The target is a NUDIX domain-containing protein from the Terrabacteria group, possibly represented here by just one domain.

Target sequence: MKETFAIPAVGAIIIKIVDGTEFILVQNRKKNNGDGMDGLLEIPAGKIREYENIFEALRREVWEETGLHLTSIKGEAESNFLDVEGNKTIMFSPYCVTQNLSGAYSIILSTFLCEAEGELLKQTNETENIRWVERDALKEIVDNSPESIFLMHVHALRKYLEQKN

The binder is an 86-residue minibinder, with this starting sequence: QTLIDFESEEERELYKELVRLYWEAYLEYWEYRDSEDYRDDEDLDDLFRELEEAYYEALQAPDFAEMYRIFIEAYREFEEEIRRLQ

Computed backbone of the complex, before any changes:
Amino acid sequence: MKETFAIPAVGAIIIKIVDGTEFILVQNRKKNNGDGMDGLLEIPAGKIREYENIFEALRREVWEETGLHLTSIKGEAESNFLDVEGNKTIMFSPYCVTQNLSGAYSIILSTFLCEAEGELLKQTNETENIRWVERDALKEIVDNSPESIFLMHVHALRKYLEQKN
Amino acid sequence: QTLIDFESEEERELYKELVRLYWEAYLEYWEYRDSEDYRDDEDLDDLFRELEEAYYEALQAPDFAEMYRIFIEAYREFEEEIRRLQ
């Protein structure tokens, strides 16, 4: 048997403040792949392509899924780029890294806190009901009904929503 | 109340502009790189590498005037070259 590896992915907790009230961008999963996870609440996220800079992967996934342009990614300014004779690396520190230990496929998900601008898409092939949800409403869901959230996002959302703004 | 604390609205707008310009250049470069018109353009590839390096250096600049100064020269050189090739 040939060994297999975890798939790197990136996700965004995108916030905005309107008249002092914080909103977080969420969507509902629509993969139509029979994995039983359709309809669950999720945040924008996707796989990182081979050799793709993780911050550009995040921008691409958010744009494709939501239509928004990320205007800030917390931690990007603190990253370091190194090029030694054409050998390139980037160091980064995500807000939270989550790994599933069971399920249909193996993912290592790096989640970043972000801000964005633009007009929302209504749906895509893989997502629907893209919308802004008030922080307190989302916290109530995470605290009391975590089974309604795509499991890969629960840890990062809890971490974020437990913090005072 | 944003994820990044700026001293002024002007600084916030400059930061957003820098991020937007880089993202647009990134998309422009890779679209060209994947096109039938690409001919292993070493000068363009070098300019994009310099732009990428300049972007990450600019994000760490001590003030926004230096941030833009570091970034904008590399950006202009890249944009001039890719425009010439199209």

The site on the target combines helical residues (including E56, R59, R60 and E76), strand residues (including I15, H69, T71, F81, K88, L113 to E115, and E117) and a loop running from E50 to N53. Every structure and every effect on binding described here is predicted by computation, and none is measured.

Each mutant is compared with the parent sequence, meaning the best design so far. The starting design is the first parent, and it cannot be placed reliably on the target.

## Mutant 1: L3F

L3F, in the binder's N-terminal loop, leaves the ranking essentially unchanged. Neither leucine nor the larger, aromatic phenylalanine gives a dependable binding mode in this background, so the replacement is not kept.

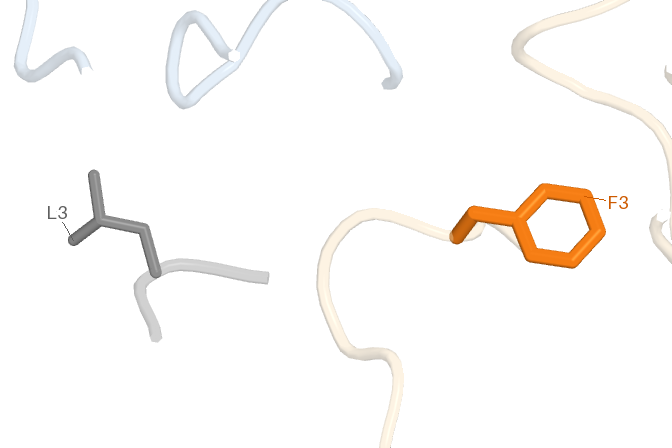
L3F, with the old binder laid onto the new pose, the old side chain gray and the new one orange; target residues, blue in close-ups, are too distant to be drawn here. These views use one predicted model apiece and draw its polar contacts as dashes; the discussion ignores those that don't recur across predictions.

## Mutant 2: L3I, Y56F, Q60I

Combining L3I in the loop with Y56F and Q60I in helix 2 gives a mutant that underperforms in silico. The helix exchanges a hydroxyl and an amide for hydrophobic surface, but there are no trustworthy contacts to explain the loss.

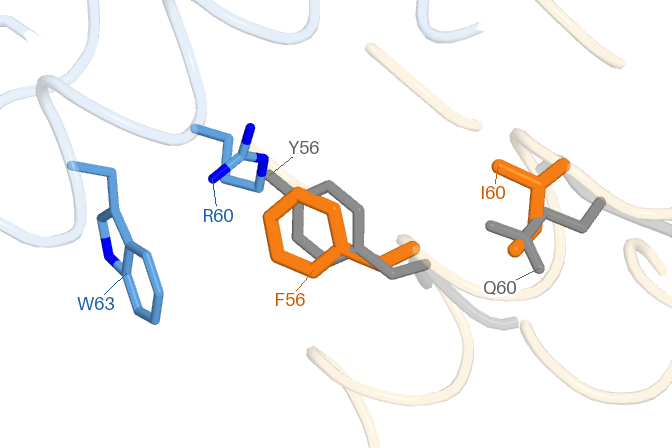
Y56F and Q60I near target R60 and W63, with the old binder laid onto the new pose.

## Mutant 3: T2D, I4F, E53D

With T2D and I4F in the loop and E53D in helix 2, the design ranks worse. The loop gains a negative charge and a ring, and an acidic side chain on the helix shortens. The placement remains uncertain, so the cause is unclear.

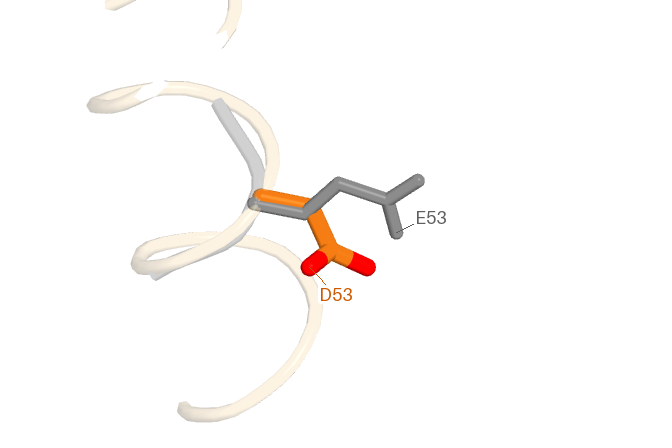
E53D, with the old binder laid onto the new pose and no target residue near enough to draw.

## Mutant 4: Y22F, Y26H, R49L

Y22F and Y26H in helix 1, together with R49L in helix 2, bring a predicted loss. Two rings change and a positive charge disappears, again without a defined interface to interpret. The starting design remains the parent sequence.

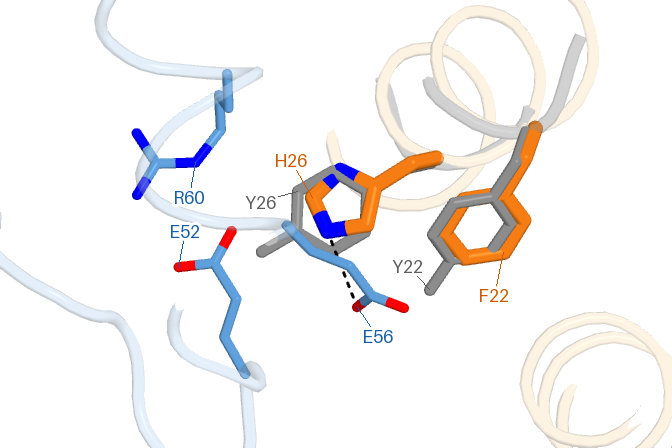
Y26H and Y22F near target E52, E56 and R60, with the old binder laid onto the new pose.

## Mutant 5: L3F, W23F, R49S

The mutant carrying L3F, W23F and R49S is predicted to bind far more tightly and becomes the parent sequence. A well-defined complex now appears. The binder's F3 rests against target K74, L113, C114 and E115. In helix 1, F23 lies against target R59 and R60, whose long side chains offer surface for a ring, and in helix 2, S49 hydrogen-bonds to target K88. L3F alone makes no clear difference in mutant 1, so the gain appears to need at least one of the other replacements.

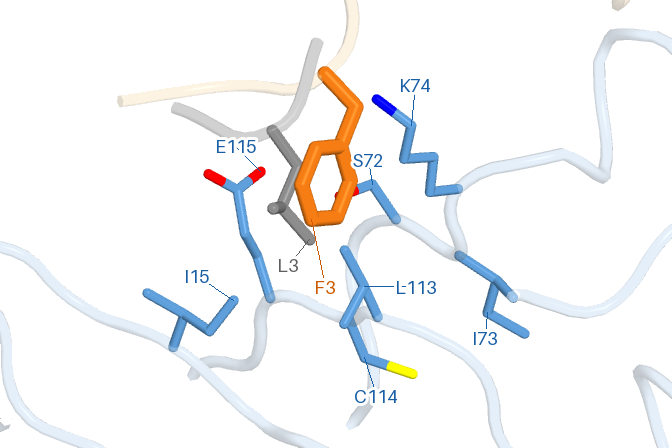
L3F among target I15, K74, L113, C114 and E115.

## Mutant 6: F3H

F3H causes a large predicted loss. Phenylalanine covers the target patch around L113 and C114, whereas with histidine the whole binder loses its reliable placement. A smaller, more polar ring probably suits this partly hydrophobic patch poorly. F3 stays.

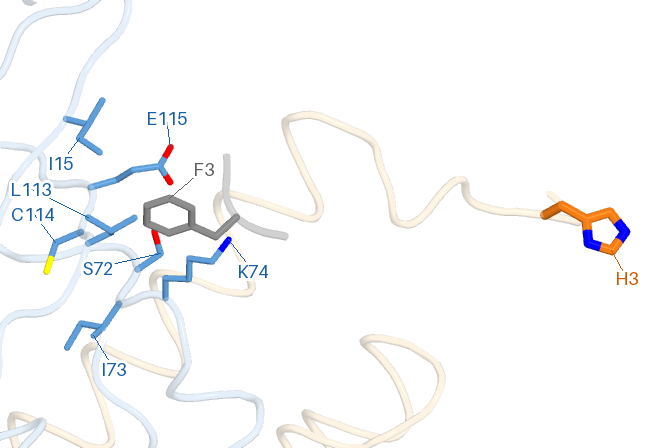
F3H beside target K74, L113, C114 and E115, with the mutant laid onto the parent's pose.

## Mutant 7: F23W

Restoring tryptophan with F23W ranks far worse. The larger ring still meets target R59 and R60 and also reaches E56, but the surrounding contacts shift. Binder R20 no longer packs against target H69, and binder Y26 loses target N53. New hydrogen bonds join binder Y22 to target E56 and binder E52 to target N53, while that glutamate also comes close to the like-charged target E56. The extra bulk seems to disturb the fit.

This mutant differs from mutant 1 only by R49S and does have a defined pose, which hints that S49 helps the binder settle.

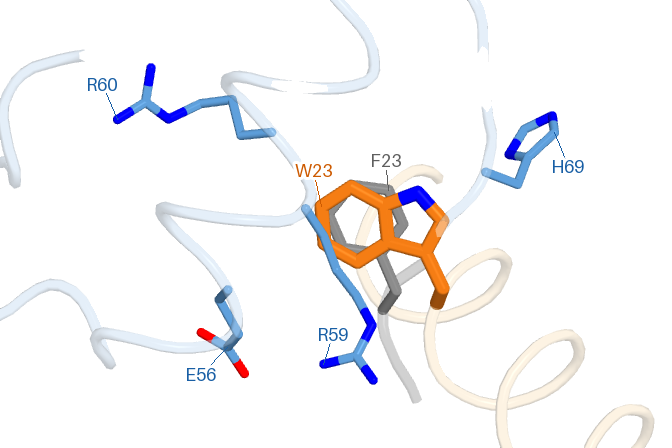
F23W with target E56, R59, R60 and H69.

## Mutant 8: F3I, R20H, Y56L

Together, F3I, R20H and Y56L are predicted to diminish binding sharply. In the parent sequence, F3 covers its patch, R20 hydrogen-bonds to target H69, and Y56 bonds to target N53 while leaning on F81 and I90. The mutant has no dependable pose. Its shorter side chains may fail to reach these partners, though their effects cannot be separated.

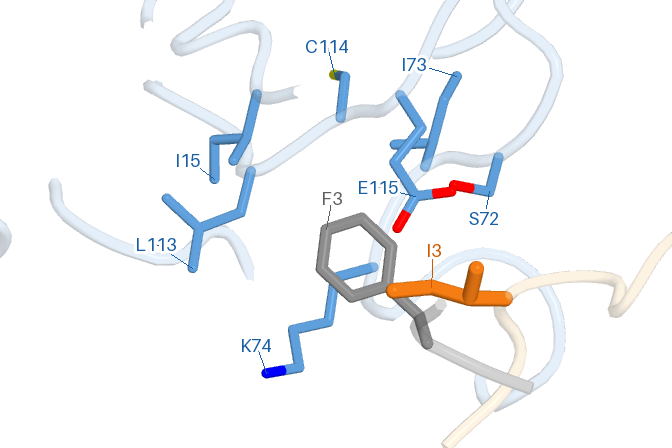
F3I with target I15, K74, L113, C114 and E115.

## Mutant 9: Y15H

Y15H, in helix 1, outperforms the parent sequence in silico and is carried forward. Tyrosine only grazes target T71 and A77, and the smaller histidine brushes T71 alone. Binder L59 also loses its contact with target A77. These small changes at the rim do not explain the gain.

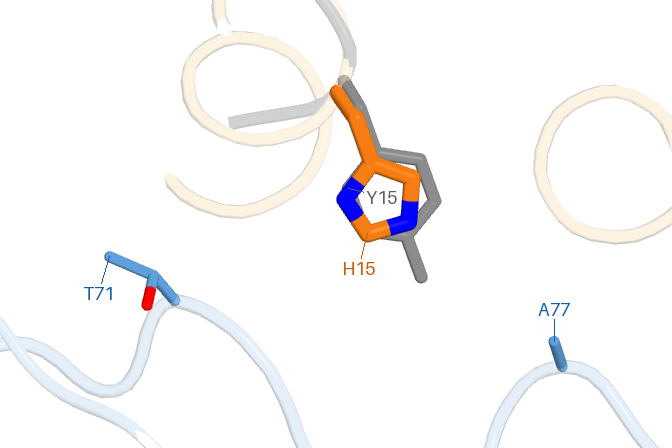
Y15H near target T71 and A77.

## Mutant 10: T2E, K16R, F23W

With T2E, K16R and F23W, the binder is predicted to bind far more weakly. The parent's T2 makes a backbone hydrogen bond to target E115, and its K16 forms a salt bridge with target E117. The mutant cannot be placed with confidence. A glutamate beside target E115 could be repelled, but F23W, already costly alone, may be explanation enough.

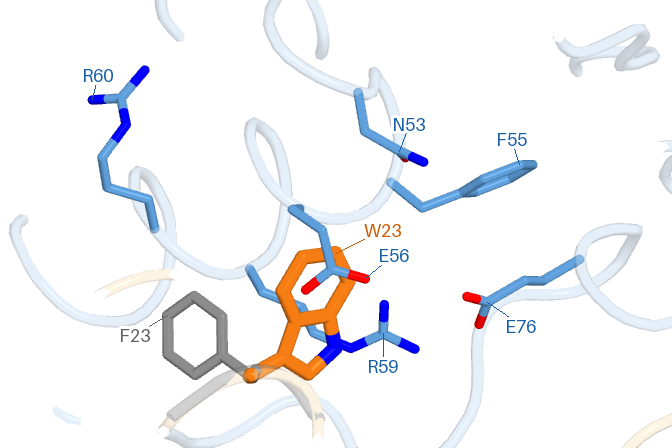
F23W near target E56, R59 and R60, with the mutant laid onto the parent's pose.

## Mutant 11: F3D, S49W, Y56L

A large predicted loss follows from F3D, S49W and Y56L, and no clear binding mode survives. Aspartate puts a charge where F3 meets target I15 and L113, a bulky ring replaces the serine bonded to target K88, and leucine cannot reproduce Y56's hydrogen bond to target N53. Any of these could contribute.

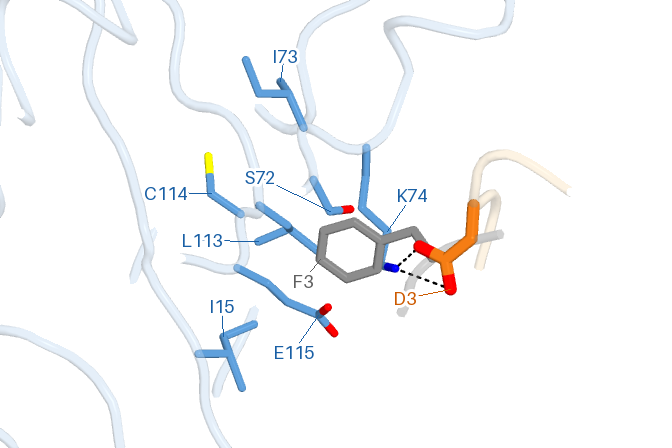
F3D with target I15, K74, L113, C114 and E115.

## Mutant 12: I4K, R20V, L59E

The combination of I4K, R20V and L59E ranks far worse. In the parent sequence, I4 has no consistent partner, R20 lies against target H69, and L59 touches target E76. The mutant's position is unresolved, but valine is plausibly too short to reach H69, and glutamate may be repelled by E76.

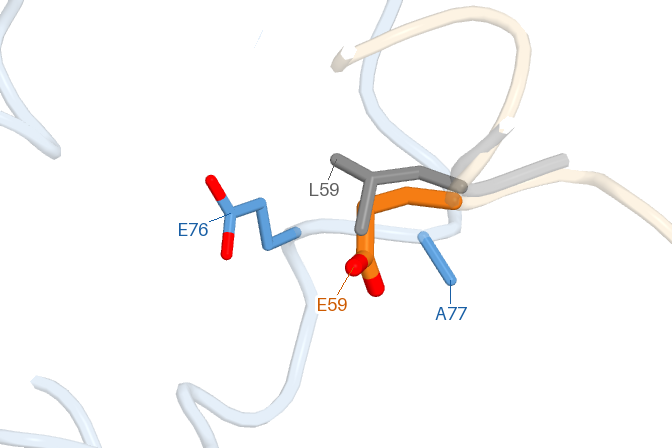
L59E near target E76 and A77.

## Mutant 13: F3Q, V19Y, F23R

F3Q, V19Y and F23R together underperform by a wide margin in silico, leaving no reliable complex. Both interface phenylalanines become polar, and the new arginine would face the positive charges of target R59 and R60. Tyrosine may also crowd the spot where the compact V19 meets target R59. The parent sequence is still mutant 9.

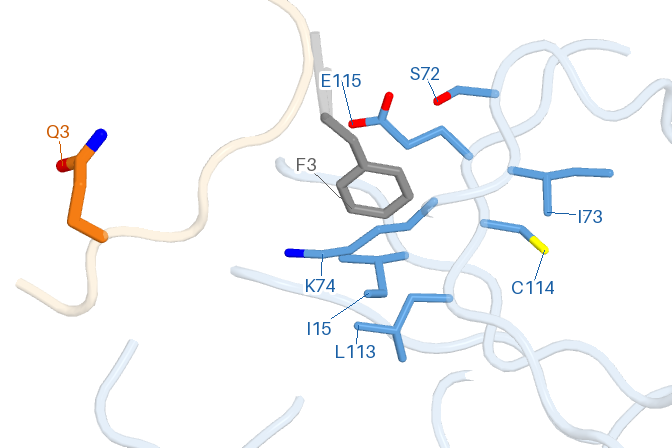
F3Q beside target K74, L113, C114 and E115, with the mutant laid onto the parent's pose.

## Mutant 14: T2L, L27M, W30R

T2L, L27M and W30R are predicted to boost binding, and all three enter the parent sequence. L2 keeps the backbone hydrogen bond and packing with target E115 and adds hydrophobic contact with target I15 and I17.

In helix 1, neither L27 nor W30 has a steady partner. The flexible M27 now reaches target R60, while R30 hydrogen-bonds to the backbone of target E50 and Y51 and lies against target E52. Arginine plausibly suits this acidic loop. Each replacement adds contacts, so none can take sole credit.

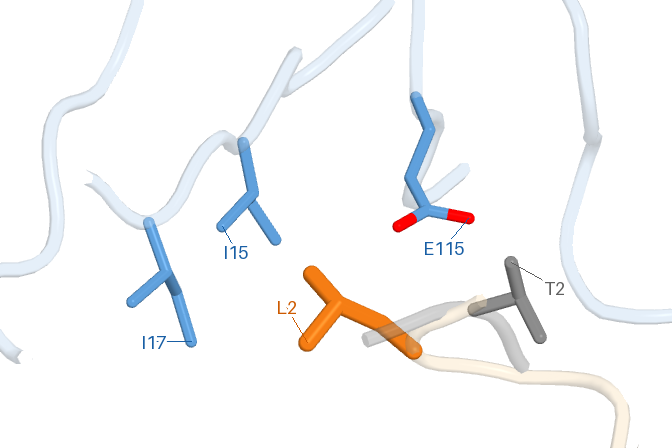
T2L with target I15, I17 and E115.

## Mutant 15: Q1N, K16I, F48Y

The mutant with Q1N, K16I and F48Y is predicted to bind more weakly. N1 turns a glancing contact with target E115 into a hydrogen bond, and position 48 has no steady partner either way. I16 still touches target T71 but gives up lysine's salt bridge to E117. Elsewhere, binder R12 pairs with target E117, and binder Y26 shifts its packing from target N53 to target E52. The missing lysine is a plausible cause despite the substitute bridge, but it is not tested alone.

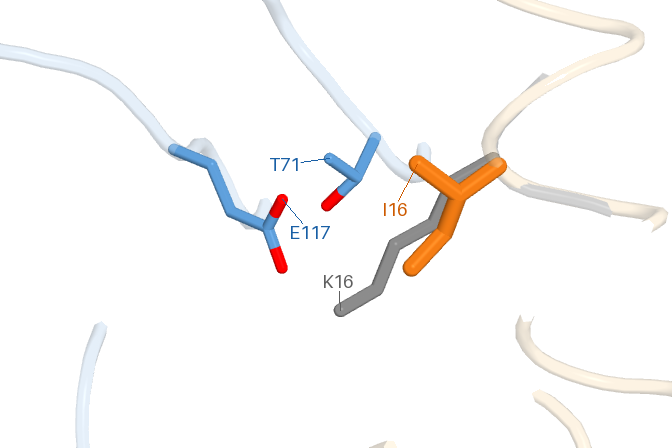
K16I with target T71 and E117.

## Mutant 16: F23W

In the current parent sequence, F23W produces a large predicted loss. Tryptophan keeps target R59 but loses R60, and binder V19, R20 and Y22 lose their packing against target R59, H69 and E56, respectively. New contacts from binder Y55 to target R59 and from binder Y56 to target E76 do not compensate. The details differ from mutant 7, but both suggest that the larger ring unseats neighbouring residues on helix 1.

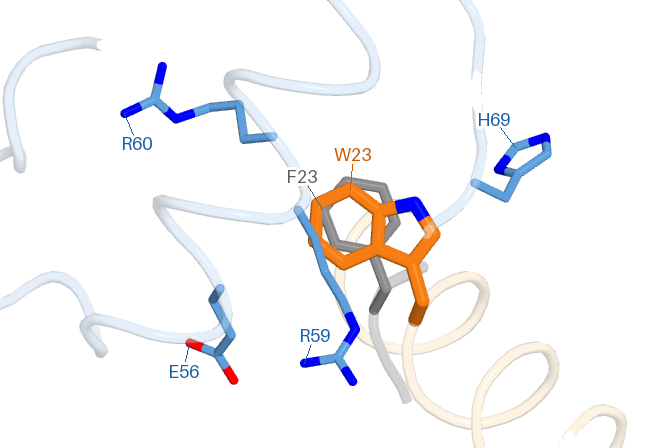
F23W among target E56, R59, R60 and H69.

## Mutant 17: F3A, F23W, M27L

Combining F3A, F23W and M27L ranks far worse. A3 and L27 make no lasting contact with the target, unlike the residues they replace. W23 touches target E56, R59 and R60, and the surroundings rearrange much as in mutant 7, with the same new hydrogen bonds and binder E52 close to the like-charged target E56. Binder V19, R20 and Y26 each lose a contact. Lost packing probably compounds the poor fit of tryptophan.

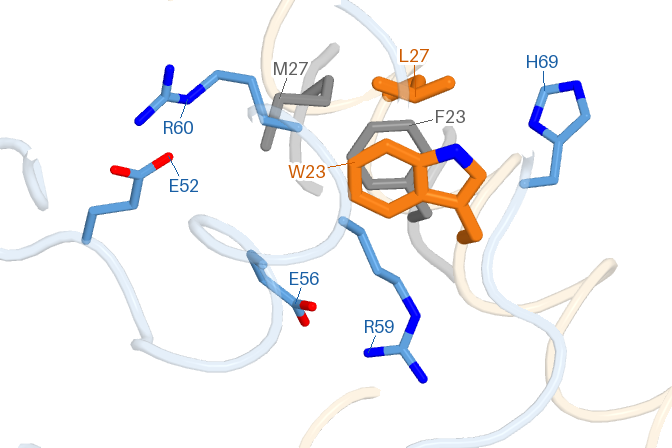
F23W and M27L with target E52, E56, R59, R60 and H69.

## Mutant 18: E52Q, Y55L, L59K

E52Q, Y55L and L59K, all in helix 2, are predicted to diminish binding greatly, and the placement becomes uncertain. Neutral glutamine cannot keep binder E52's salt bridge to target K88, and leucine lacks the hydroxyl with which Y55 can bond to target E76. Lysine at 59 might be expected to suit E76, but any such benefit fails to rescue the combination.

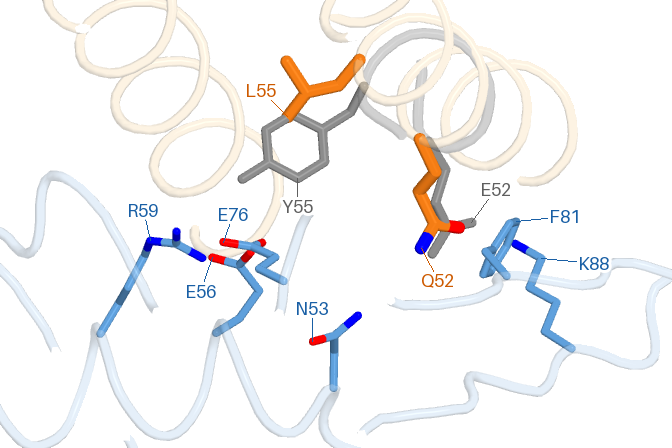
E52Q and Y55L near target N53, E76, F81 and K88, with the mutant laid onto the parent's pose.

## The final design and what the target favors

The best design is mutant 14, which ranks far better than the start and has a confidently predicted interface. It carries T2L, L3F, Y15H, W23F, L27M, W30R and R49S.

Final sequence: QLFIDFESEEERELHKELVRLYFEAYMEYREYRDSEDYRDDEDLDDLFSELEEAYYEALQAPDFAEMYRIFIEAYREFEEEIRRLQ

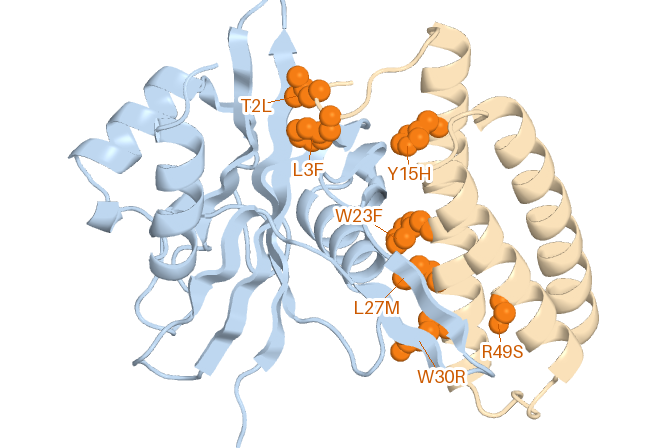
The final complex, with the target pale blue, the binder pale orange and the side chains that differ from the start shown as orange spheres.

The predictions most clearly favor phenylalanine at binder positions 3 and 23, the first against target L113 and C114 and the second against target R59 and R60. Single replacements support both choices, as well as histidine over tyrosine at the peripheral position 15.

The other preferences rest largely on modelled contacts and grouped replacements. In the loop, a hydrophobic L2 suits target I15 and I17. Along helix 1, the predictions favor a positive K16 for target E117, a compact V19 beside R59, long side chains at 20 and 27 for H69 and R60, Y22 and Y26 for E56 and N53, and R30 for the acidic loop. Along helix 2, they favor a small polar S49 and an acidic E52 for target K88, Y55 and L59 for E76, and Y56 for N53, F81 and I90. Binder Q60 adds hydrogen bonds to the target backbone at A77 and S79.

The predictions argue against tryptophan at binder position 23 and against small or polar residues at position 3. More tentatively, they also disfavor removing the salt bridges, trading the helix 2 tyrosines for leucine, or placing like charges opposite target R59, R60, E76 and E115.